# Designing a nanobody against an actinomycete thioredoxin

The target is thioredoxin from Actinomycetes: MTMTLDNHDETVKDGIVLIDFWAEWCGPCKRFGPVFEKVSAANEDAVFAKVDTEDQQELAAKYGVTSIPTLVIYRDGIPVFGQPGALPESALTDVLGQVRELDMEQTRAQYEEQLKEAGRA

The starting nanobody, numbered sequentially along its chain: QVQLVESGGGLVQAGGSLRLSCAASGYTSILFGMGWYRQAPGKERELVAGIFLVTGITYYADSVKGRFTISRDNAKNTVYLQMNSLKPEDTAVYYCAAKDPVRLLLVYWGQGTQVTVSS

Backbone model:
Amino acid sequence: MTMTLDNHDETVKDGIVLIDFWAEWCGPCKRFGPVFEKVSAANEDAVFAKVDTEDQQELAAKYGVTSIPTLVIYRDGIPVFGQPGALPESALTDVLGQVRELDMEQTRAQYEEQLKEAGRA
Amino acid sequence: QVQLVESGGGLVQAGGSLRLSCAASGYTSILFGMGWYRQAPGKERELVAGIFLVTGITYYADSVKGRFTISRDNAKNTVYLQMNSLKPEDTAVYYCAAKDPVRLLLVYWGQGTQVTVSS
Repeated sequence: MTMTLDNHDETVKDGIVLIDFWAEWCGPCKRFGPVFEKVSAANEDAVFAKVDTEDQQELAAKYGVTSIPTLVIYRDGIPVFGQPGALPESALTDVLGQVRELDMEQTRAQYEEQLKEAGRA
Repeated sequence: QVQLVESGGGLVQAGGSLRLSCAASGYTSILFGMGWYRQAPGKERELVAGIFLVTGITYYADSVKGRFTISRDNAKNTVYLQMNSLKPEDTAVYYCAAKDPVRLLLVYWGQGTQVTVSS
């Protein structure tokens, strides 16, 4: 799917969501695209979204994107992975396996603690 | 201001081991992720390993997979890189990197620590 500033928050709210930050001028992005699509076909329970960084500059800035391609993964509204660079299919599949094995009760507790600490000295 | 302090670099014979440490300070929340990059003379800086601090998810470059292990101690705000079976081609300056907990892909860098592997 195409992700924009307008649909981002509703999209990442539930389930597993993978976000590929890309641009038409980006050679490595064009090599990663087929890998992303192939893994998408094998993981239909997850949302595979693409952000065109030329079209969605404000959304890219929200993440602090400084290079492309970049992959971000959410689970249940929590960012759980984020890495610049194309991943081989085996690495992307391995990371997805780790995401599926997460204890989300524990992960959410840790994430909420992180948010509280951001608000304190 | 996030500060990253690396330690554990040095000279080691091929086949040997080193353990790098990176301690993070100067922030009020747990970082999104931390990891290690390296740069050999005349080469581009490359990812070695990364870990996400809330989840424990890890990622490795193919060249080090099976030989290097990244781990974390969130209580000490520290990550470790255990480097085993070192080869001369692992010789590089190793940089600690950390990702901001809000702008998730904003990266802070350490000063680097030299690792030299002799034959």

All structures and outcomes here come from computation rather than experiment.

## CDR1 and CDR3 at the edges of the site

Q: In the binder's CDR1, S29 rests against target E117 and A118, the I30 backbone hydrogen-bonds to target Q114, and L31 grazes Q114. What do S29->V, I30->L and L31->V do together?

A: The variant ranks far lower than the starting baseline. It has no reliably predicted binding pose, so there are no new contacts to read and no way to single out one mutation.

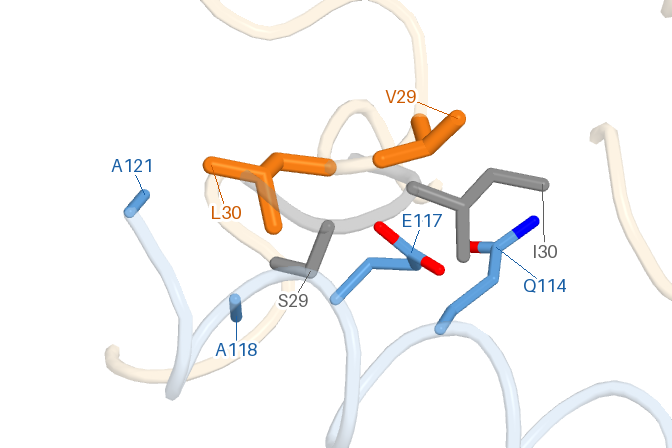
I30->L and S29->V near target Q114, E117 and A118, with old side chains gray, new ones orange and target residues blue. The close-ups each come from a single predicted structure, whose polar contacts are dashed; the discussion ignores those that don't recur across predictions.

Q: Binder L31 brushes target Q114, while in CDR3, R103 hydrogen-bonds to the backbone of target A61 and V107 has no lasting contact. How do L31->I, R103->K and V107->Q fare?

A: They outperform the baseline in silico and are carried forward. K103 lies against target G64, and binder L105 extends its contacts to target Q83 and P84. I31 remains peripheral, and I30 loses its hydrogen bond. CDR3 may be better seated, but the credit cannot be divided among the mutations.

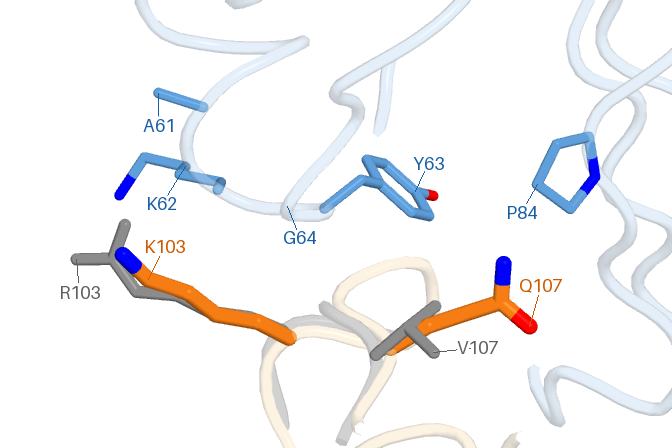
R103->K and V107->Q with target A61 to G64 and P84.

Q: Binder I30 now leans on target Q114, and K103 on G64. L105 pairs its backbone with target Y63 and touches a largely nonpolar patch including V65, T70 and P84. What about I30->D, K103->T and L105->E?

A: The calculation strongly disfavors them. E105 gives up the pairing and the patch, hydrogen-bonding to target T66 instead, and binder F32 loses target P79 to F81. D30 makes only glancing contacts, while T103 stays on G64. Burying a carboxylate in that patch would be costly, which may explain the rearrangement, though the other mutations could contribute.

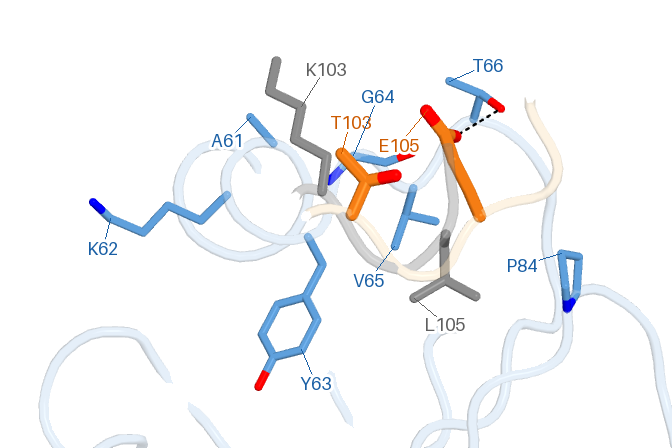
L105->E and K103->T with target A61 to T66 and P84.

## CDR2 against the target's strand and helix

Q: Binder F52 covers F81 and G82 on a strand of the target. What does the next step, F52->I, bring?

A: It ranks higher and joins the baseline. I52 keeps the contact with F81, and binder T55 gains a hydrogen bond to the backbone of target V80. A smaller side chain that is still hydrophobic probably lets CDR2 settle against the strand.

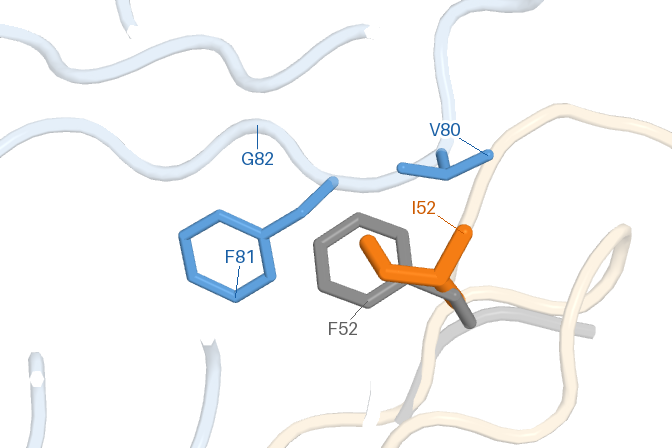
F52->I beside target V80, F81 and G82.

Q: Binder G56 skims target Q98, I57 nestles among target V95, Q98, V99 and L102, and the T58 backbone hydrogen-bonds to Q98. How are G56->L, I57->L and T58->M received?

A: The set is predicted to be severely damaging. M58 keeps the backbone bond and L56 finds no steady partner. L57 trades V99 and L102 for target F81, and binder T55 loses its bond to target V80. Replacing the glycine or changing the branching at 57 may distort the loop.

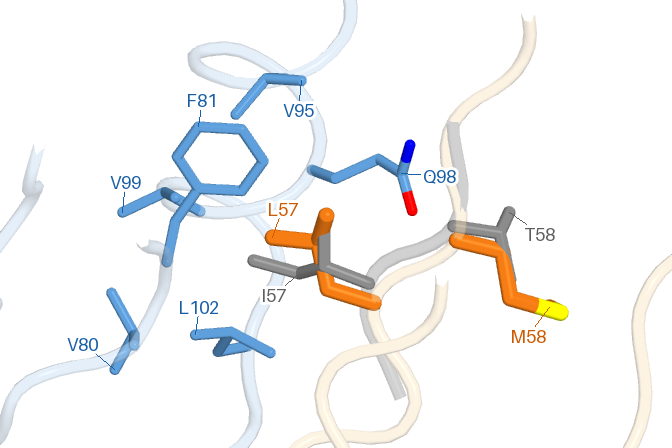
I57->L and T58->M among target F81, V95, Q98, V99 and L102.

## CDR3 along the target's Y63 and G64

Q: Binder K103 lies across target G64. What follows from K103->G?

A: The design underperforms by a wide margin in silico. G103 hardly reaches the target, binder L104 and L105 lose their backbone pairing with target Y63, and T55's bond to target V80 goes too. Glycine's flexibility and missing side chain likely unsettle the loop shape that this pairing needs.

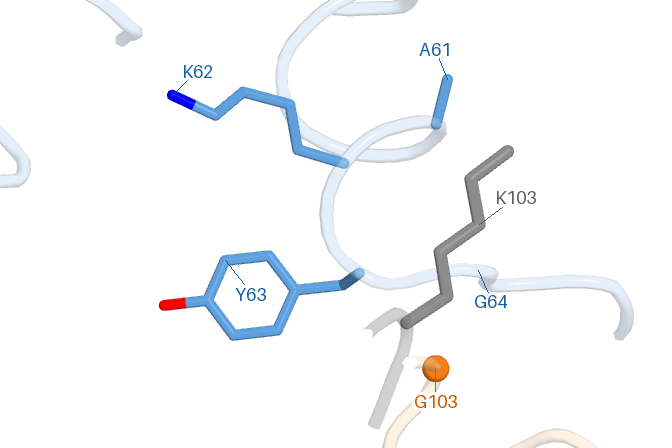
K103->G beside target A61, K62, Y63 and G64.

Q: Binder L106 forms a backbone-to-backbone hydrogen bond with target G64. How does L106->V compare?

A: It ranks lower. V106 only brushes G64, and binder I30 loses its contact with target Q114. Valine branches right next to the backbone, which may make it an awkward fit where the two chains run so close.

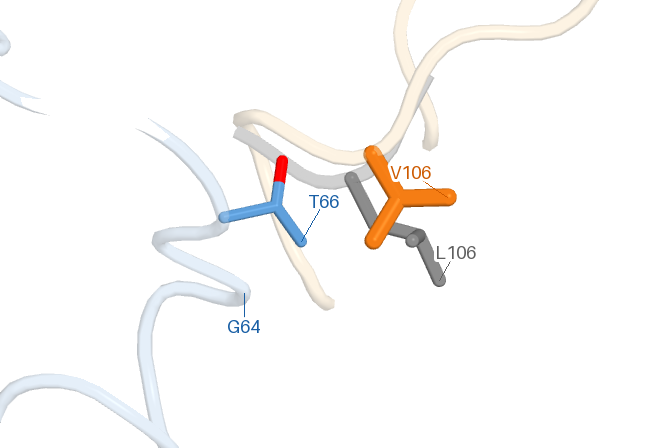
L106->V near target G64 and T66.

## CDR3 at the C-terminal helix

Q: Binder P101 touches target Q114 and hydrogen-bonds to it through the backbone. What is the effect of P101->L?

A: The mutation is predicted to be tolerated, with no clear gain, and is not kept. L101 spreads over target Y111, Q114 and L115, and the backbones of binder S29 and I31 bond to Q114. However, binder L106 loses its bond to target G64, so gains and losses may cancel.

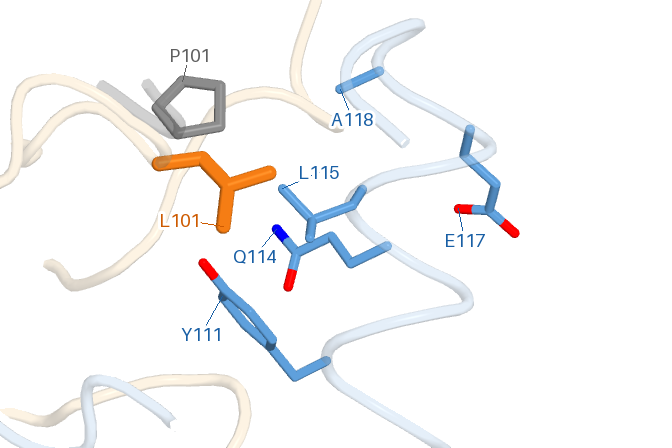
P101->L against target Y111, Q114, L115, E117 and A118.

## The turn of CDR2

Q: Binder T55 hydrogen-bonds to the backbone of target V80 and sits against V80 and L102. What does T55->M do?

A: It ranks much lower. M55 reaches as far as target T107 but loses the hydrogen bond, and binder V54 and I57 lose target Y111 and L102, respectively. The spot seems to suit a short side chain with a hydroxyl, and methionine's length may displace its neighbors.

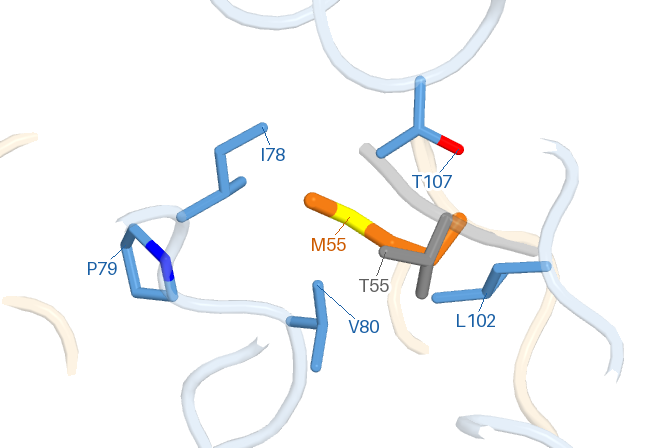
T55->M with target I78, P79, V80, L102 and T107.

Q: Binder I52 rests on target F81, and G56 lightly touches target Q98. How does the pair I52->T and G56->H do?

A: The calculation heavily disfavors it. T52 and H56 make only faint contacts, and binder I57 slips from target V99 and L102 toward F81. Threonine may be too small and polar to cover F81. This step also removes G56, as the earlier CDR2 triple did, so the turn may need its glycine.

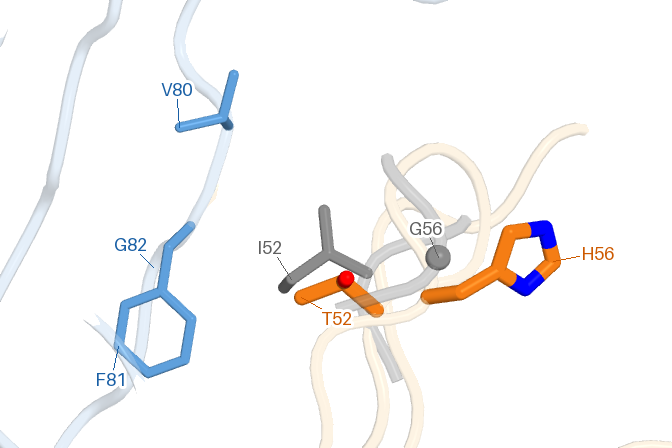
I52->T and G56->H, shown with target V80, F81 and G82.

## CDR3 and its CDR1 neighbors

Q: Binder G26 has no regular contact, L106 pairs with the backbone of target G64, and Q107 now touches target P84. What comes of G26->N, L106->E and Q107->E?

A: They underperform the baseline in silico. E106 moves to P84, while N26 and E107 have no steady partner. The backbone pairing with target Y63 and G64 disappears, as does binder T55's hydrogen bond. Adjacent negative charges may pull CDR3 out of register, although neither is tested alone.

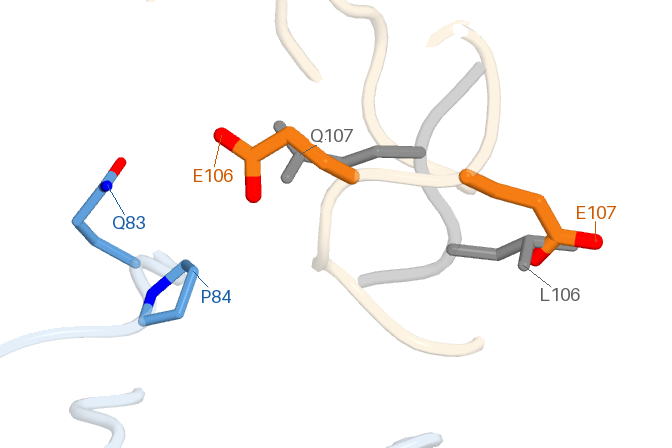
L106->E and Q107->E near target Q83 and P84, with the old binder laid onto the new pose.

Q: Binder K103 still lies on target G64. What happens with K103->M?

A: The ranking is essentially unchanged, and lysine stays. M103 makes the same contact with G64. Set beside the glycine result, this suggests that a long side chain matters more here than a positive charge.

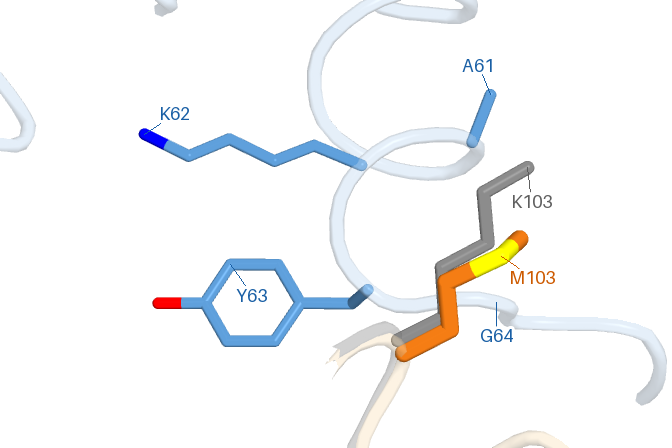
K103->M beside target A61 to G64.

Q: Binder I30 and P101 both touch target Q114, and V102 skims target K62 and A118. How do I30->S, P101->R and V102->E fare?

A: The combination is predicted to be damaging. S30 leaves the target, R101 rests on L115 instead of Q114, and E102 only grazes K62. Binder L106 also loses its bond to target G64. Swapping nonpolar residues for polar ones probably weakens the packing against the helix.

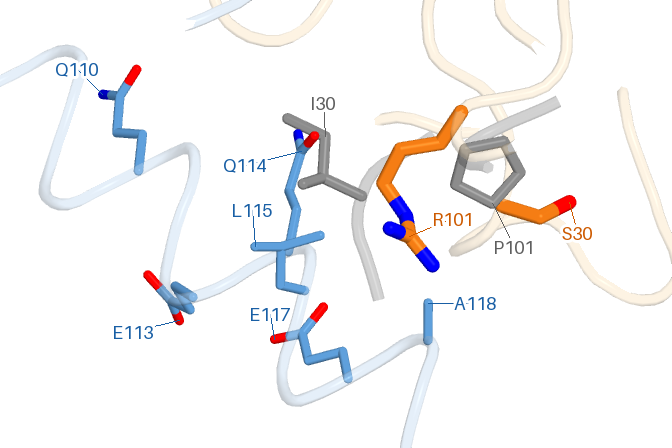
P101->R and I30->S along the target helix from Q110 to A118.

Q: Binder K99 lies along target G82 and Q83 and hydrogen-bonds to Q83. What does K99->E do?

A: The design drops far down the ranking. E99 loses the hydrogen bond and stays only loosely in touch, and binder L105 comes off target Q83 and P84. A carboxylate cannot donate a hydrogen bond as lysine does, and its charge may be unwelcome near the strand's backbone carbonyls.

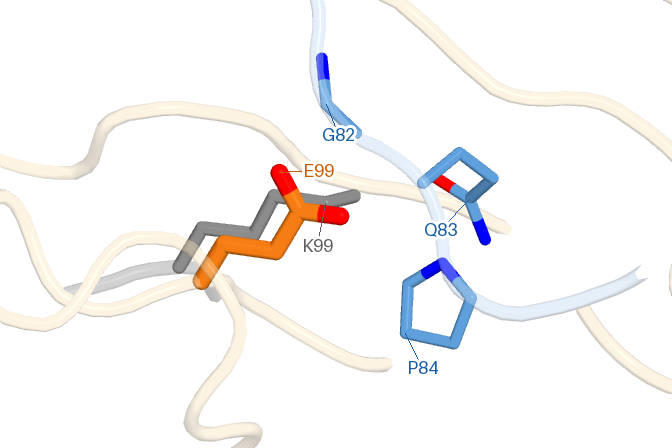
K99->E facing target G82, Q83 and P84.

Q: Binder P101 contacts target Q114, while L105 pairs with the backbone of target Y63 and fills the patch around V65, T70 and V72. What about P101->L together with L105->G?

A: The pair is favored by the calculation and becomes the baseline. L101 covers target Y111, Q114 and L115. G105 gives up the patch but keeps the Y63 pairing, and binder L106's bond to target G64 survives. Binder Y27 and S29 gain hydrogen bonds to target A118 and Q114, respectively. Since P101->L alone makes no clear difference, G105 appears to help in this setting, perhaps by letting the loop reach the helix without straining its backbone pairing.

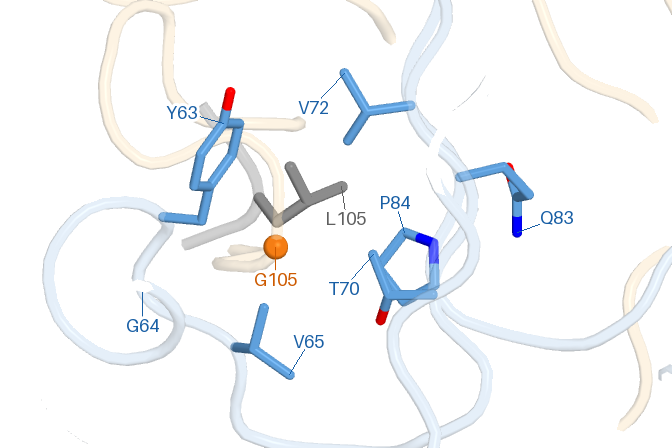
L105->G with target Y63 to V65, T70, V72, Q83 and P84.

Q: Binder S29 bonds to target Q114 through its backbone and rests against E117 and A118. What does S29->L change?

A: It ranks about level with the baseline, which stays as it is. L29 makes the same contacts, as might be expected when the hydrogen bond does not involve the side chain.

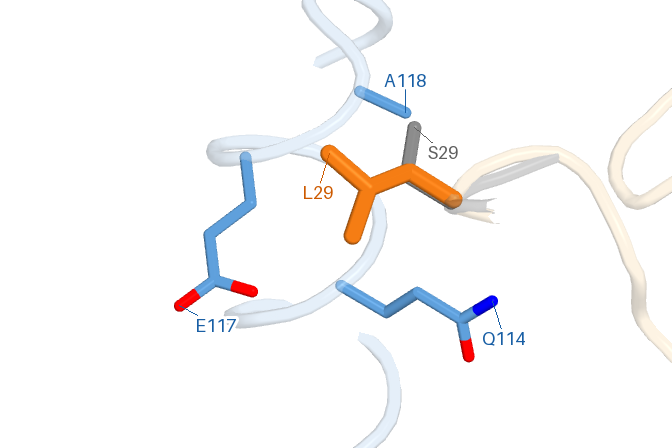
S29->L beside target Q114, E117 and A118.

Q: The backbone of binder I31 bonds to target Q114, K99 bonds to target Q83, and K103 lies on target Y63 and G64. How do I31->L, K99->Q and K103->R fare?

A: They are predicted to be tolerated but bring no clear advantage, and are not adopted. L31 and R103 preserve the old contacts, while Q99 loses its hydrogen bond. Binder Y37 gains a bond to the backbone of target P84, and D100 forms a salt bridge with target R120, which may compensate. The trouble with E99 may therefore lie more in its charge than in the lost bond.

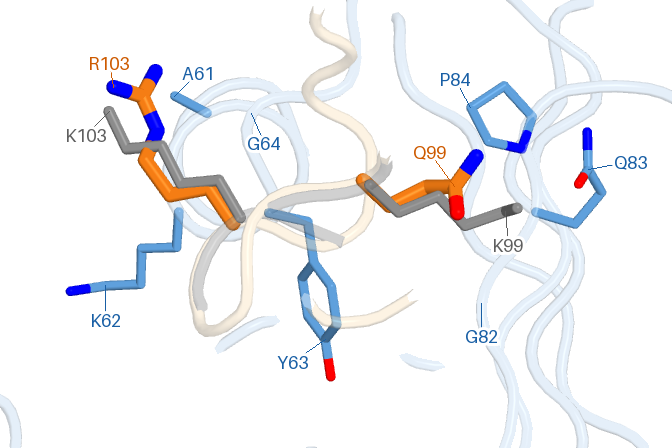
K103->R and K99->Q with target A61 to G64 and G82 to P84.

## The whole interface

The best design carries L31->I, F52->I, P101->L, R103->K, L105->G and V107->Q. It ranks far higher than the start, and its interface is predicted with confidence.

Its sequence is: QVQLVESGGGLVQAGGSLRLSCAASGYTSIIFGMGWYRQAPGKERELVAGIILVTGITYYADSVKGRFTISRDNAKNTVYLQMNSLKPEDTAVYYCAAKDLVKLGLQYWGQGTQVTVSS

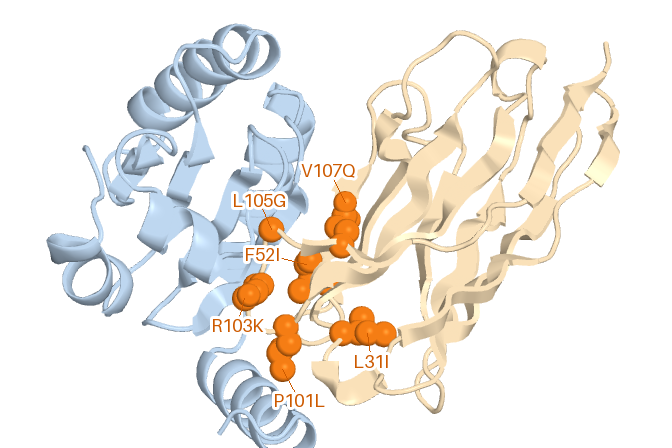
The final complex, with the target pale blue, the binder pale orange and side chains that differ from the start as orange spheres.

Along the target strand from P79 to Q83, the predictions favor hydrophobic cover with well-placed hydrogen bonds. Binder F32 and a compact I52 meet F81, the short T55 bonds to the V80 backbone, and Y37, Y59 and K99 bond to Q83. Nearby, binder I57 fits against target V95, Q98 and V99.

At target Y63 and G64, they favor backbone pairing with binder positions 104 to 106, supported by a long side chain at 103 and leucine at 106. Glycine at 105 is favored alongside leucine at 101, which covers target Y111 and L115 while the CDR1 backbone bonds to target Q114.

On the binder, the calculations argue against glutamate at 99, glycine at 103, methionine at 55 and valine at 106. With less certainty, because these come in combinations, they also disfavor acidic residues at 105 to 107, threonine at 52 and replacing G56.